# Minibinder mutants against BarA

The target is the signal transduction histidine-protein kinase BarA from Gammaproteobacteria.

Target sequence: MLKNGINSMAMSLAAYHEEMQHNIDQATSDLRETLEQMEIQNVELDLAKKRAQEAARIKSEFLANMSHELRTPLNGVIGFTPPDAENRLTPPSAII

Starting minibinder: PVLAIRQIQYAIARRLIAQRERFLAEFGGDLSREDRRQIERTRRRLERRARRAARAIRRLRSA

The predicted pose of the binder on its target:
């Protein structure tokens, strides 16, 4: 009777330990997958950042070009300028 | 060890969600429609993972 009780308890502890180990293994595998997805998602976000920065750079360059063209005077519109009497406005680069 | 693992999964998901929210706030005006859609899809997936981890944490604390 006492030996049977001890053996039954030993079998129950072994089963409990096996289930606990399985749960740990499963959670560890899930964590590894999470970390792999984190790395993939970081790469994807970095690529999207680079595309957005390039789009922003193109927009900025376009606006800078338009600002430069708006500062160019229309000397021919204001008056009929002889070919040898030309006053040019300072280009935007001289403002630095 | 299982509780700690689930807590780490929750923290990672929350950090990645916050990262995407900040990214959309900073770069949203310069994102292509495809990139915005992909980032939002990933954020929604991460939100589901965070909820799943939170439920698992509650169960382990209640047991």
């Amino acid at each position: 009777m006492l030996k049977n009780g001890i053996n039954s308890m030993a079998m129950s502890l072994a089963a409990y330990h096996e289930e606990m180990q399985h749960n740990i293994d499963q959670a560890t595998s899930d964590l590894r997958e999470t970390l792999e997805q984190m790395e993939i998602q970081n790469v994807e976000l970095d690529l999207a950042k680079k595309r957005a920065q390039e789009a922003a750079r193109i927009k900025s360059e376009f606006l800078a070009n338009m600002s430069h063209e708006l500062r160019t005077p229309l000397n021919g519109v204001i008056g009929f300028t002889p070919p040898d009497a030309e006053n040019r406005l300072t280009p935007p680069s001289a403002i630095i | 060890p299982v509780l700690a693992i689930r807590q780490i999964q929750y923290a990672i998901a929350r950090r990645l969600i916050a990262q995407r929210e900040r990214f959309l706030a900073e770069f949203g005006g310069d994102l292509s429609r495809e990139d915005r859609r992909q980032i939002e899809r990933t954020r929604r997936r991460l939100e589901r993972r965070a909820r799943r981890a939170a439920r698992a944490i509650r169960r382990l604390r209640s047991a």

All structures and binding outcomes here are predictions, and none has been checked by experiment.

1. With Leu31→Phe, Asp35→Glu, Ile39→Leu and Arg49→Ala in the binder, the modelled interaction gets weaker. Phe31, in the loop between the binder's helices, rests more fully on target Ala48 and Ala52, and Glu35 keeps the salt bridge to target Arg51. However, position 39 shifts from target Leu45 to Glu44, and binder Arg20 also leaves Leu45. Poorer cover of that hydrophobic side chain may explain the loss. The starting design remains the current lead.

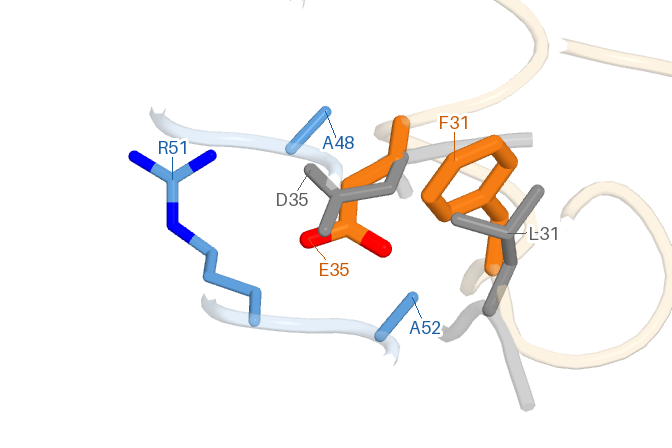
Leu31→Phe and Asp35→Glu beside target Ala48, Arg51 and Ala52, with old side chains gray, new ones orange and target residues blue. These views use one predicted model apiece and draw its polar contacts as dashes; the description keeps to bonds found in a majority of the models.

2. The mutant carrying Arg6→Lys and Asp35→Tyr is far less likely to bind, by the model, and cannot be placed reliably on the target. In the current lead, Arg6 forms a salt bridge with target Asp30, and Asp35 with target Arg51. Lysine keeps its charge with a shorter reach, while tyrosine replaces a small acid with a bulky neutral ring. Either edit could be responsible.

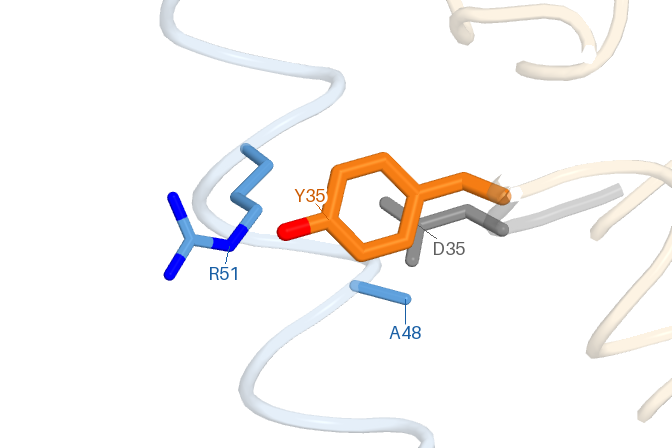
Asp35→Tyr near target Ala48 and Arg51.

3. Pairing Leu16→Phe with Asp35→Asn is predicted to diminish binding sharply, leaving the binder's position uncertain. Leu16 normally lies against target Met38, where a rigid aromatic ring may fit poorly. Asparagine keeps the size of Asp35 but lacks the charge that complements target Arg51.

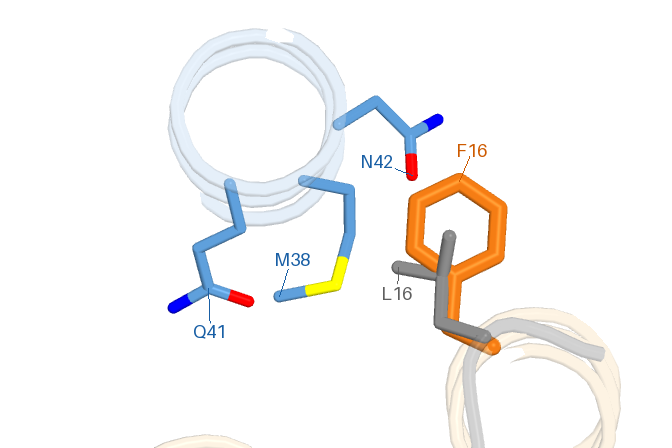
Leu16→Phe with target Met38, Gln41 and Asn42.

4. Ile5→Leu, Arg20→Gln, Phe27→His and Asp35→Glu leave predicted binding about the same. Leu5 keeps target Ala27 but loses target Leu31, and His27 only grazes target Lys49 and Ala52, which phenylalanine covered. Meanwhile, Gln20 and the backbone of binder Leu16 hydrogen-bond to target Gln41, and Glu35 preserves the salt bridge. Gains and losses may cancel, and the edits are not kept.

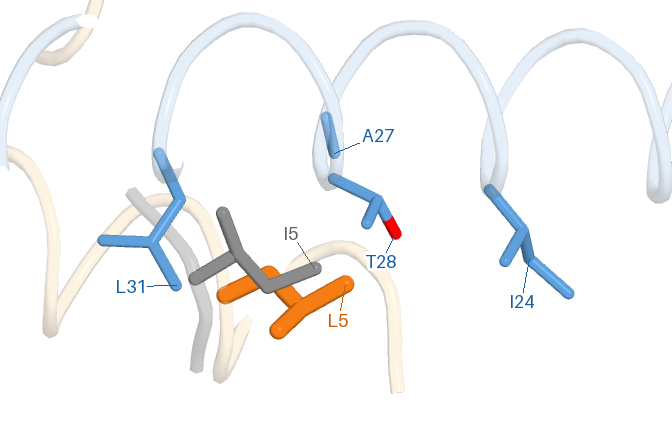
Ile5→Leu among target Ile24, Ala27, Thr28 and Leu31.

5. The combination of Arg6→Tyr, Ala11→Phe, Ile12→Val and Asp35→Gln is computed to be strongly unfavorable. No dependable complex emerges. The edits remove the charged partners of target Asp30 and Arg51 together, a plausible cost. They also shorten Ile12, which brushes target Leu35 and Met38, and put a ring at a position that had no stable contact.

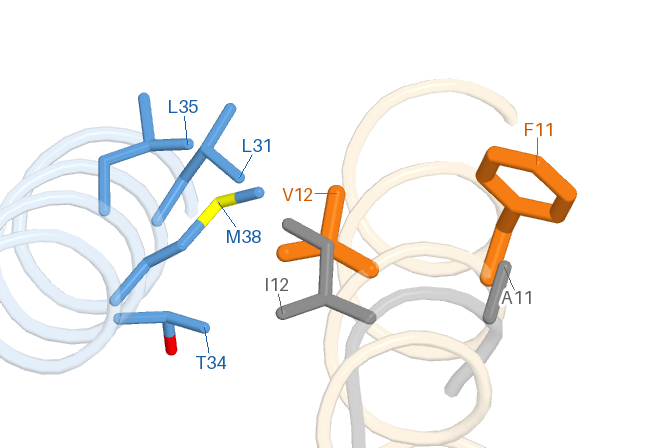
Ile12→Val and Ala11→Phe with target Leu31, Thr34, Leu35 and Met38.

6. After Pro1→Met and Val2→Ala, the modelled interface deteriorates. Met1 gives up the contact that proline made with target Ile24. Ala2 still reaches Ile24, but valine also touched target Asn23 and Ala27. The binder's N-terminus seems to be seated more loosely, though neither edit can be blamed alone.

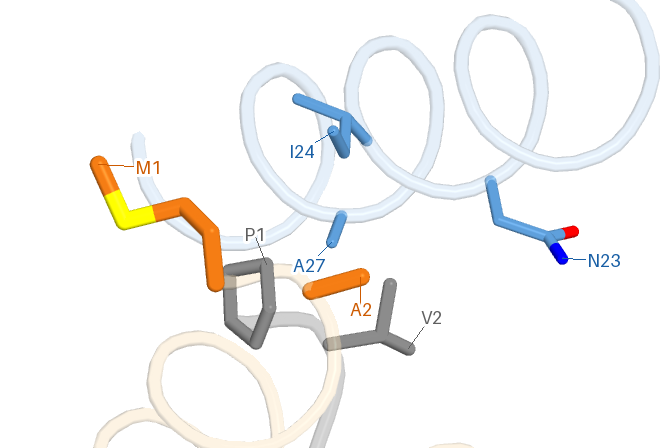
Val2→Ala and Pro1→Met near target Asn23, Ile24 and Ala27.

7. Arg20→Asn together with Arg49→Lys is predicted to boost binding. On the first helix, Arg20 bonded to the backbone of target Gln41 and leaned on Leu45, whereas the compact Asn20 hydrogen-bonds to the Gln41 side chain. On the second, Lys49 forms a salt bridge with target Glu33, where arginine only skimmed the surface. Binder Gln9 and Ile12 also gain packing against target Thr34 and Leu35, respectively. Better-matched polar partners probably contribute, and this mutant becomes the current lead.

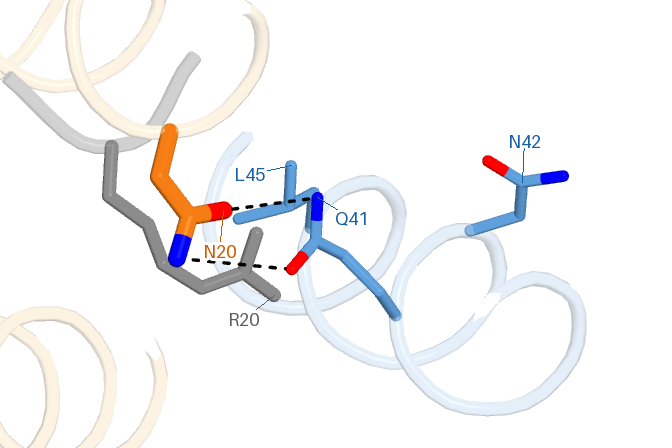
Arg20→Asn beside target Gln41, Asn42 and Leu45.

8. Ile12→Leu and Ser62→Ala make little difference to the modelled interaction and are not carried forward. Leucine meets target Thr34 and Leu35 just as its isomer did, although binder Gln9 slips off Thr34. Position 62, near the binder's C-terminus, has no lasting target contact with either side chain.

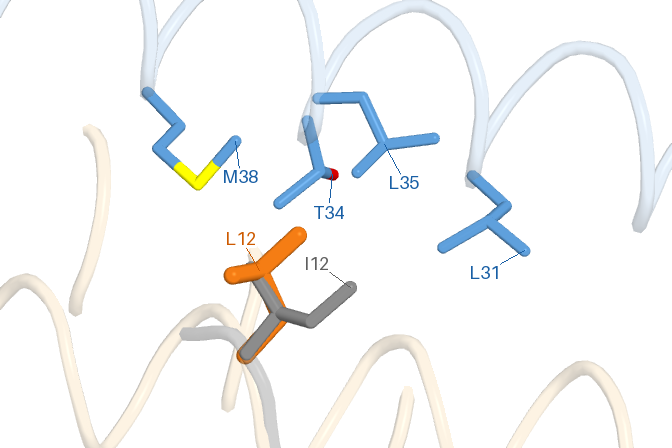
Ile12→Leu among target Leu31, Thr34, Leu35 and Met38.

9. With Val2→Ala, Glu21→Arg, Asp30→Asn and Gln38→Gly, the modelled interface improves. Ala2 retains target Asn23 and Ile24. In the loop, Asn30 stays on target Ala52 and Ala56 and trades the salt bridge with Lys59 for a hydrogen bond. Arg21 makes no stable contact. Gly38 hardly reaches target Glu44, but its neighbor Ile39 now packs against that residue and bonds to it through the backbone. Removing the glutamine side chain may let the second helix settle closer, though no edit is tested alone. All four enter the current lead.

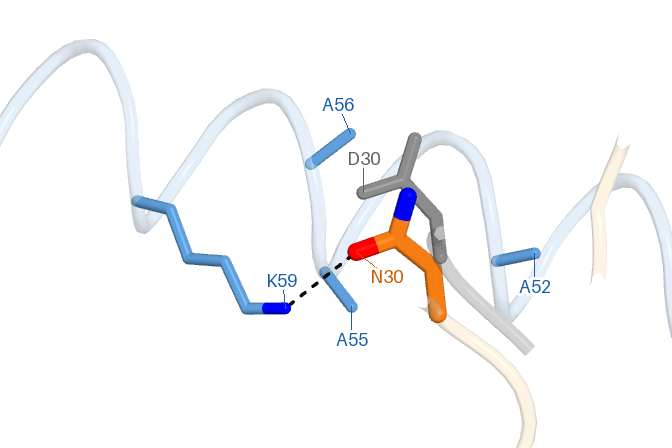
Asp30→Asn with target Ala52, Ala55, Ala56 and Lys59.

10. Asn20→Leu and Phe23→Tyr make the design much less likely to bind, by the model, with no trustworthy bound arrangement. Leucine's side chain cannot reproduce the hydrogen bond from Asn20 to target Gln41. Tyrosine adds a hydroxyl to a ring nestled against target Leu45, Ala48 and Lys49, where a polar group may be hard to accommodate.

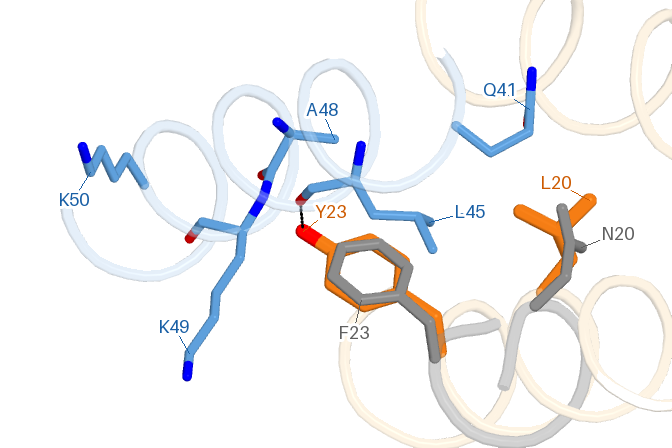
Phe23→Tyr and Asn20→Leu near target Gln41, Leu45, Ala48 and Lys49.

11. Predicted binding holds steady with Pro1→Ser, Ile8→Val, Ala13→Leu and Asp35→Gly. Ser1 loses target Ile24, Val8 retreats from target Leu31, and Gly35 abandons target Ala48 and the Arg51 salt bridge. The larger Leu13 now rests on target Thr34, which may compensate. The salt bridge is thus dispensable in this setting, so its loss alone may not explain the earlier results at position 35. The current lead is unchanged.

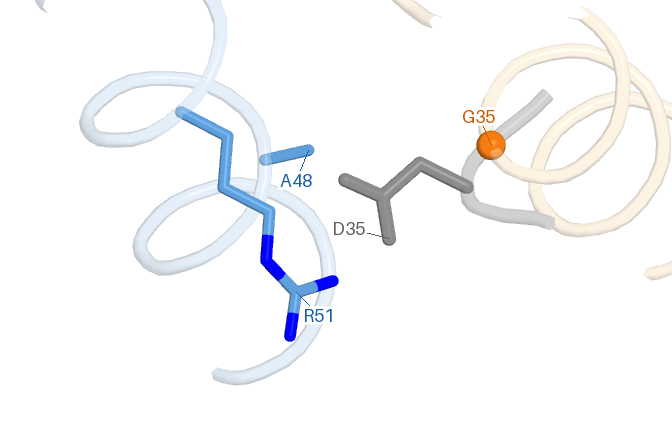
Asp35→Gly beside target Ala48 and Arg51.

12. Under Asn20→Thr, Phe23→Tyr, Asn30→Arg and Asp35→Gln, the modelled interaction gets far weaker. The binder finds no reliable placement, so only the old contacts offer clues. Arg30 would bring a positive charge toward target Lys59, Thr20 may fall short of target Gln41, and the other edits alter side chains that both touched target Ala48.

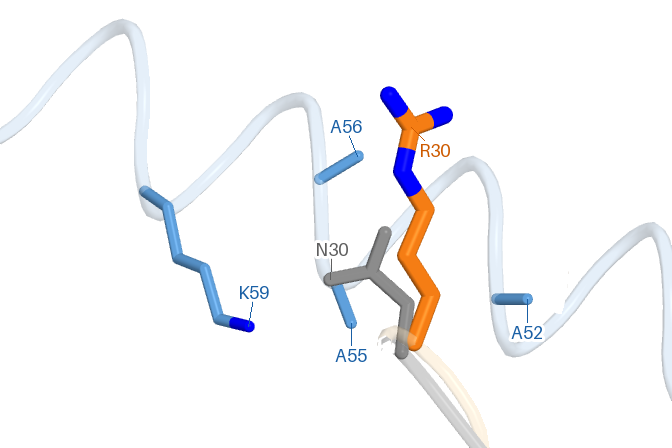
Asn30→Arg, superimposed on the earlier design's pose, with target Ala52, Ala55, Ala56 and Lys59.

13. Ala2→Arg, Ile5→Tyr, Leu16→Ile and Gly29→Gln are computed to be highly unfavorable together. Arg2 and Tyr5 keep the old contacts, and the tyrosine adds target Thr28. Nearby, however, binder Pro1, Arg6 and Gln9 lose packing on target Ile24, Asp30 and Leu31, respectively. Ile16 still touches target Met38 but lacks the backbone hydrogen bond to Gln41. Added bulk may displace the first helix, although the contacts only partly explain so large a drop.

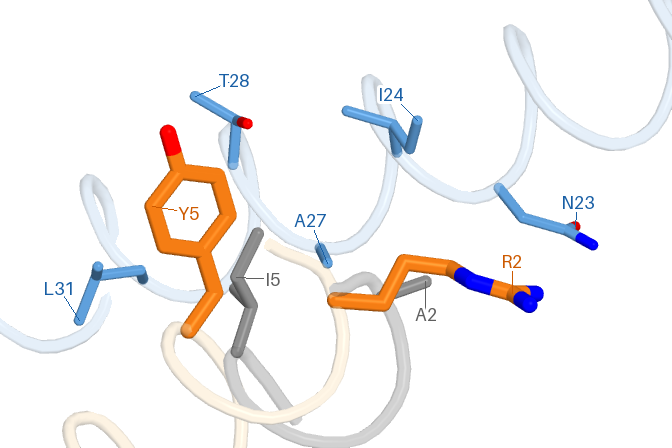
Ile5→Tyr and Ala2→Arg with target Asn23, Ile24, Ala27, Thr28 and Leu31.

14. The set Leu16→Val, Asn20→Asp, Asn30→Ala and Gly38→Ala is predicted to diminish binding. Asp20 still hydrogen-bonds to target Gln41, but the backbone at position 16 no longer does. Ala30 loses target Ala56 and Lys59, and binder Ile39 parts from target Glu44. New hydrogen bonds from binder Thr42 and Arg45 to target Gln41 and Gln37 apparently fail to make up the difference.

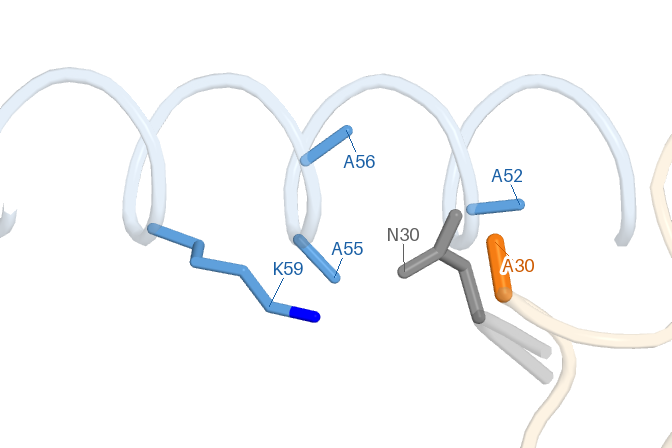
Asn30→Ala near target Ala52, Ala55, Ala56 and Lys59.

15. With Asn20→Gln and Phe23→Tyr, the modelled interface deteriorates. Gln20 touches target Gln41 without hydrogen-bonding to it. Tyr23 keeps target Leu45 and Lys49 but loses Ala48, while binder Phe27 comes off target Ala52. The hydroxyl may disturb how both rings sit. That fits every Tyr23 mutant, though each also changes position 20.

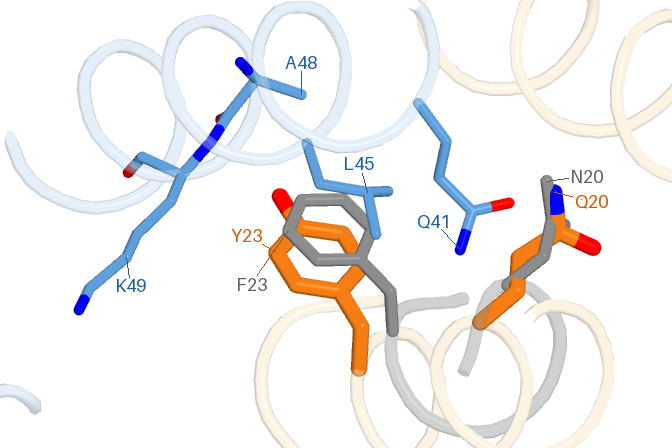
Phe23→Tyr and Asn20→Gln beside target Gln41, Leu45, Ala48 and Lys49.

16. Arg52→Tyr plus Leu60→Ala gives a mutant about as likely to bind, by the model, as the current lead. Tyr52 forfeits a hydrogen bond to target Gln26 and a salt bridge to target Asp30, and Ala60 no longer reaches target Asn23. These contacts seem to contribute little, perhaps partly because binder Arg6 also pairs with that aspartate. Neither edit is retained.

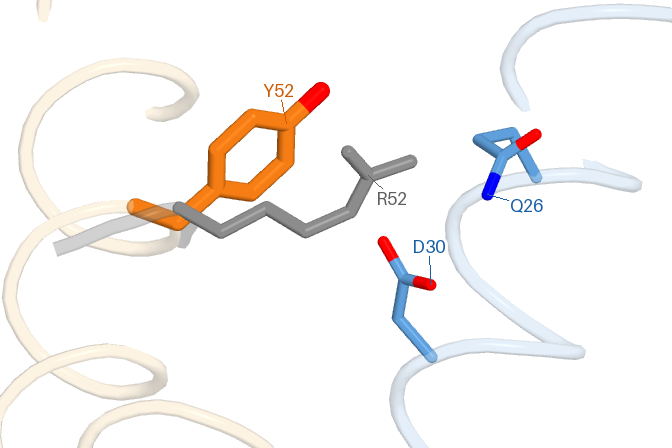
Arg52→Tyr with target Gln26 and Asp30.

17. Gly38→Arg and Ile39→Leu are computed to be roughly neutral. Arg38 lies against target Glu44 but also approaches the like charge of target Arg51. Leu39 preserves packing on target Glu44 and Leu45 without the backbone hydrogen bond. These effects may offset each other, and position 38 evidently need not be tiny. The current lead stays.

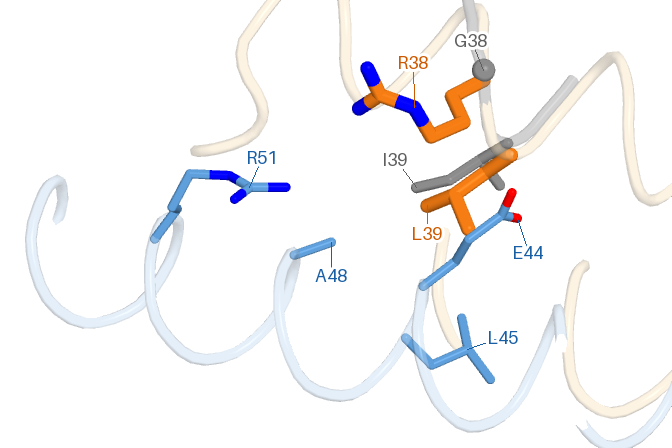
Ile39→Leu and Gly38→Arg near target Glu44, Leu45, Ala48 and Arg51.

18. After Ile5→Tyr, Ile12→Val, Leu31→Tyr and Lys49→Ile, the modelled interaction gets weaker. Tyr5 exchanges target Leu31 for Thr28, and Ile49 keeps target Thr34 but cannot form the salt bridge with Glu33. Val12 adds target Leu35 and Tyr31 adds target Ala52, yet this extra packing seems too little to cover those losses.

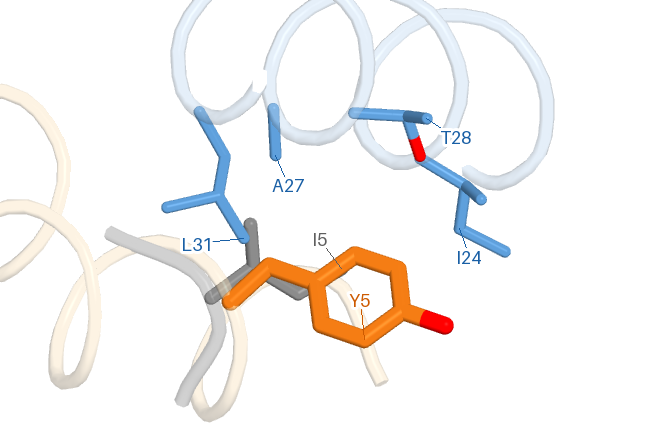
Ile5→Tyr among target Ile24, Ala27, Thr28 and Leu31.

The best design overall is mutant 9, which is far more likely to bind than the start, by the model. It carries Val2→Ala, Arg20→Asn, Glu21→Arg, Asp30→Asn, Gln38→Gly and Arg49→Lys.

Final sequence: PALAIRQIQYAIARRLIAQNRRFLAEFGGNLSREDRRGIERTRRRLERKARRAARAIRRLRSA

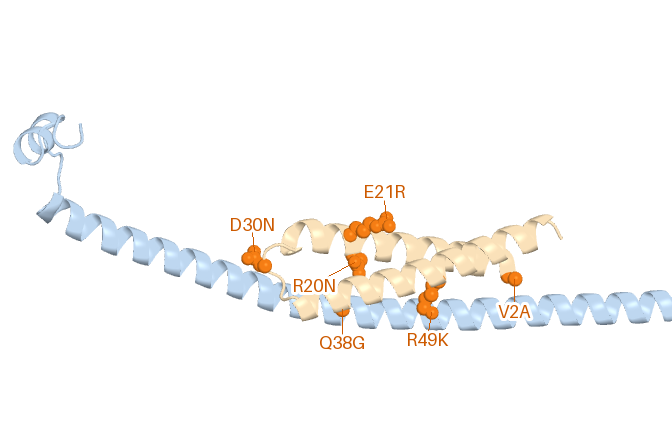
The whole final complex, with the target pale blue, the binder pale orange and side chains that differ from the start as orange spheres.

Against this helical target, the predictions favor a long hydrophobic strip on the binder: Ile5 on target Ala27 and Leu31, Leu16 on target Met38, Phe23 and Phe27 along target Leu45 to Ala52, and isoleucine or leucine at 39 on target Glu44 and Leu45. Beside that strip they favor well-placed polar groups, with Asn20 meeting target Gln41, Asn30 meeting target Lys59, and Lys49 and Arg6 pairing with target Glu33 and Asp30. An acid at binder position 35 suits target Arg51, although glycine is tolerated in one combination. Binder positions 38, 52 and 60 appear more permissive.

Because the edits come in groups, the cautions are inferences. The predictions disfavor binders with tyrosine at 5 or 23, an aromatic ring at 31, an amide or tyrosine at 35, or a replacement for Arg6 or Leu16. A larger side chain that gains a contact of its own is often accompanied by losses among its neighbors.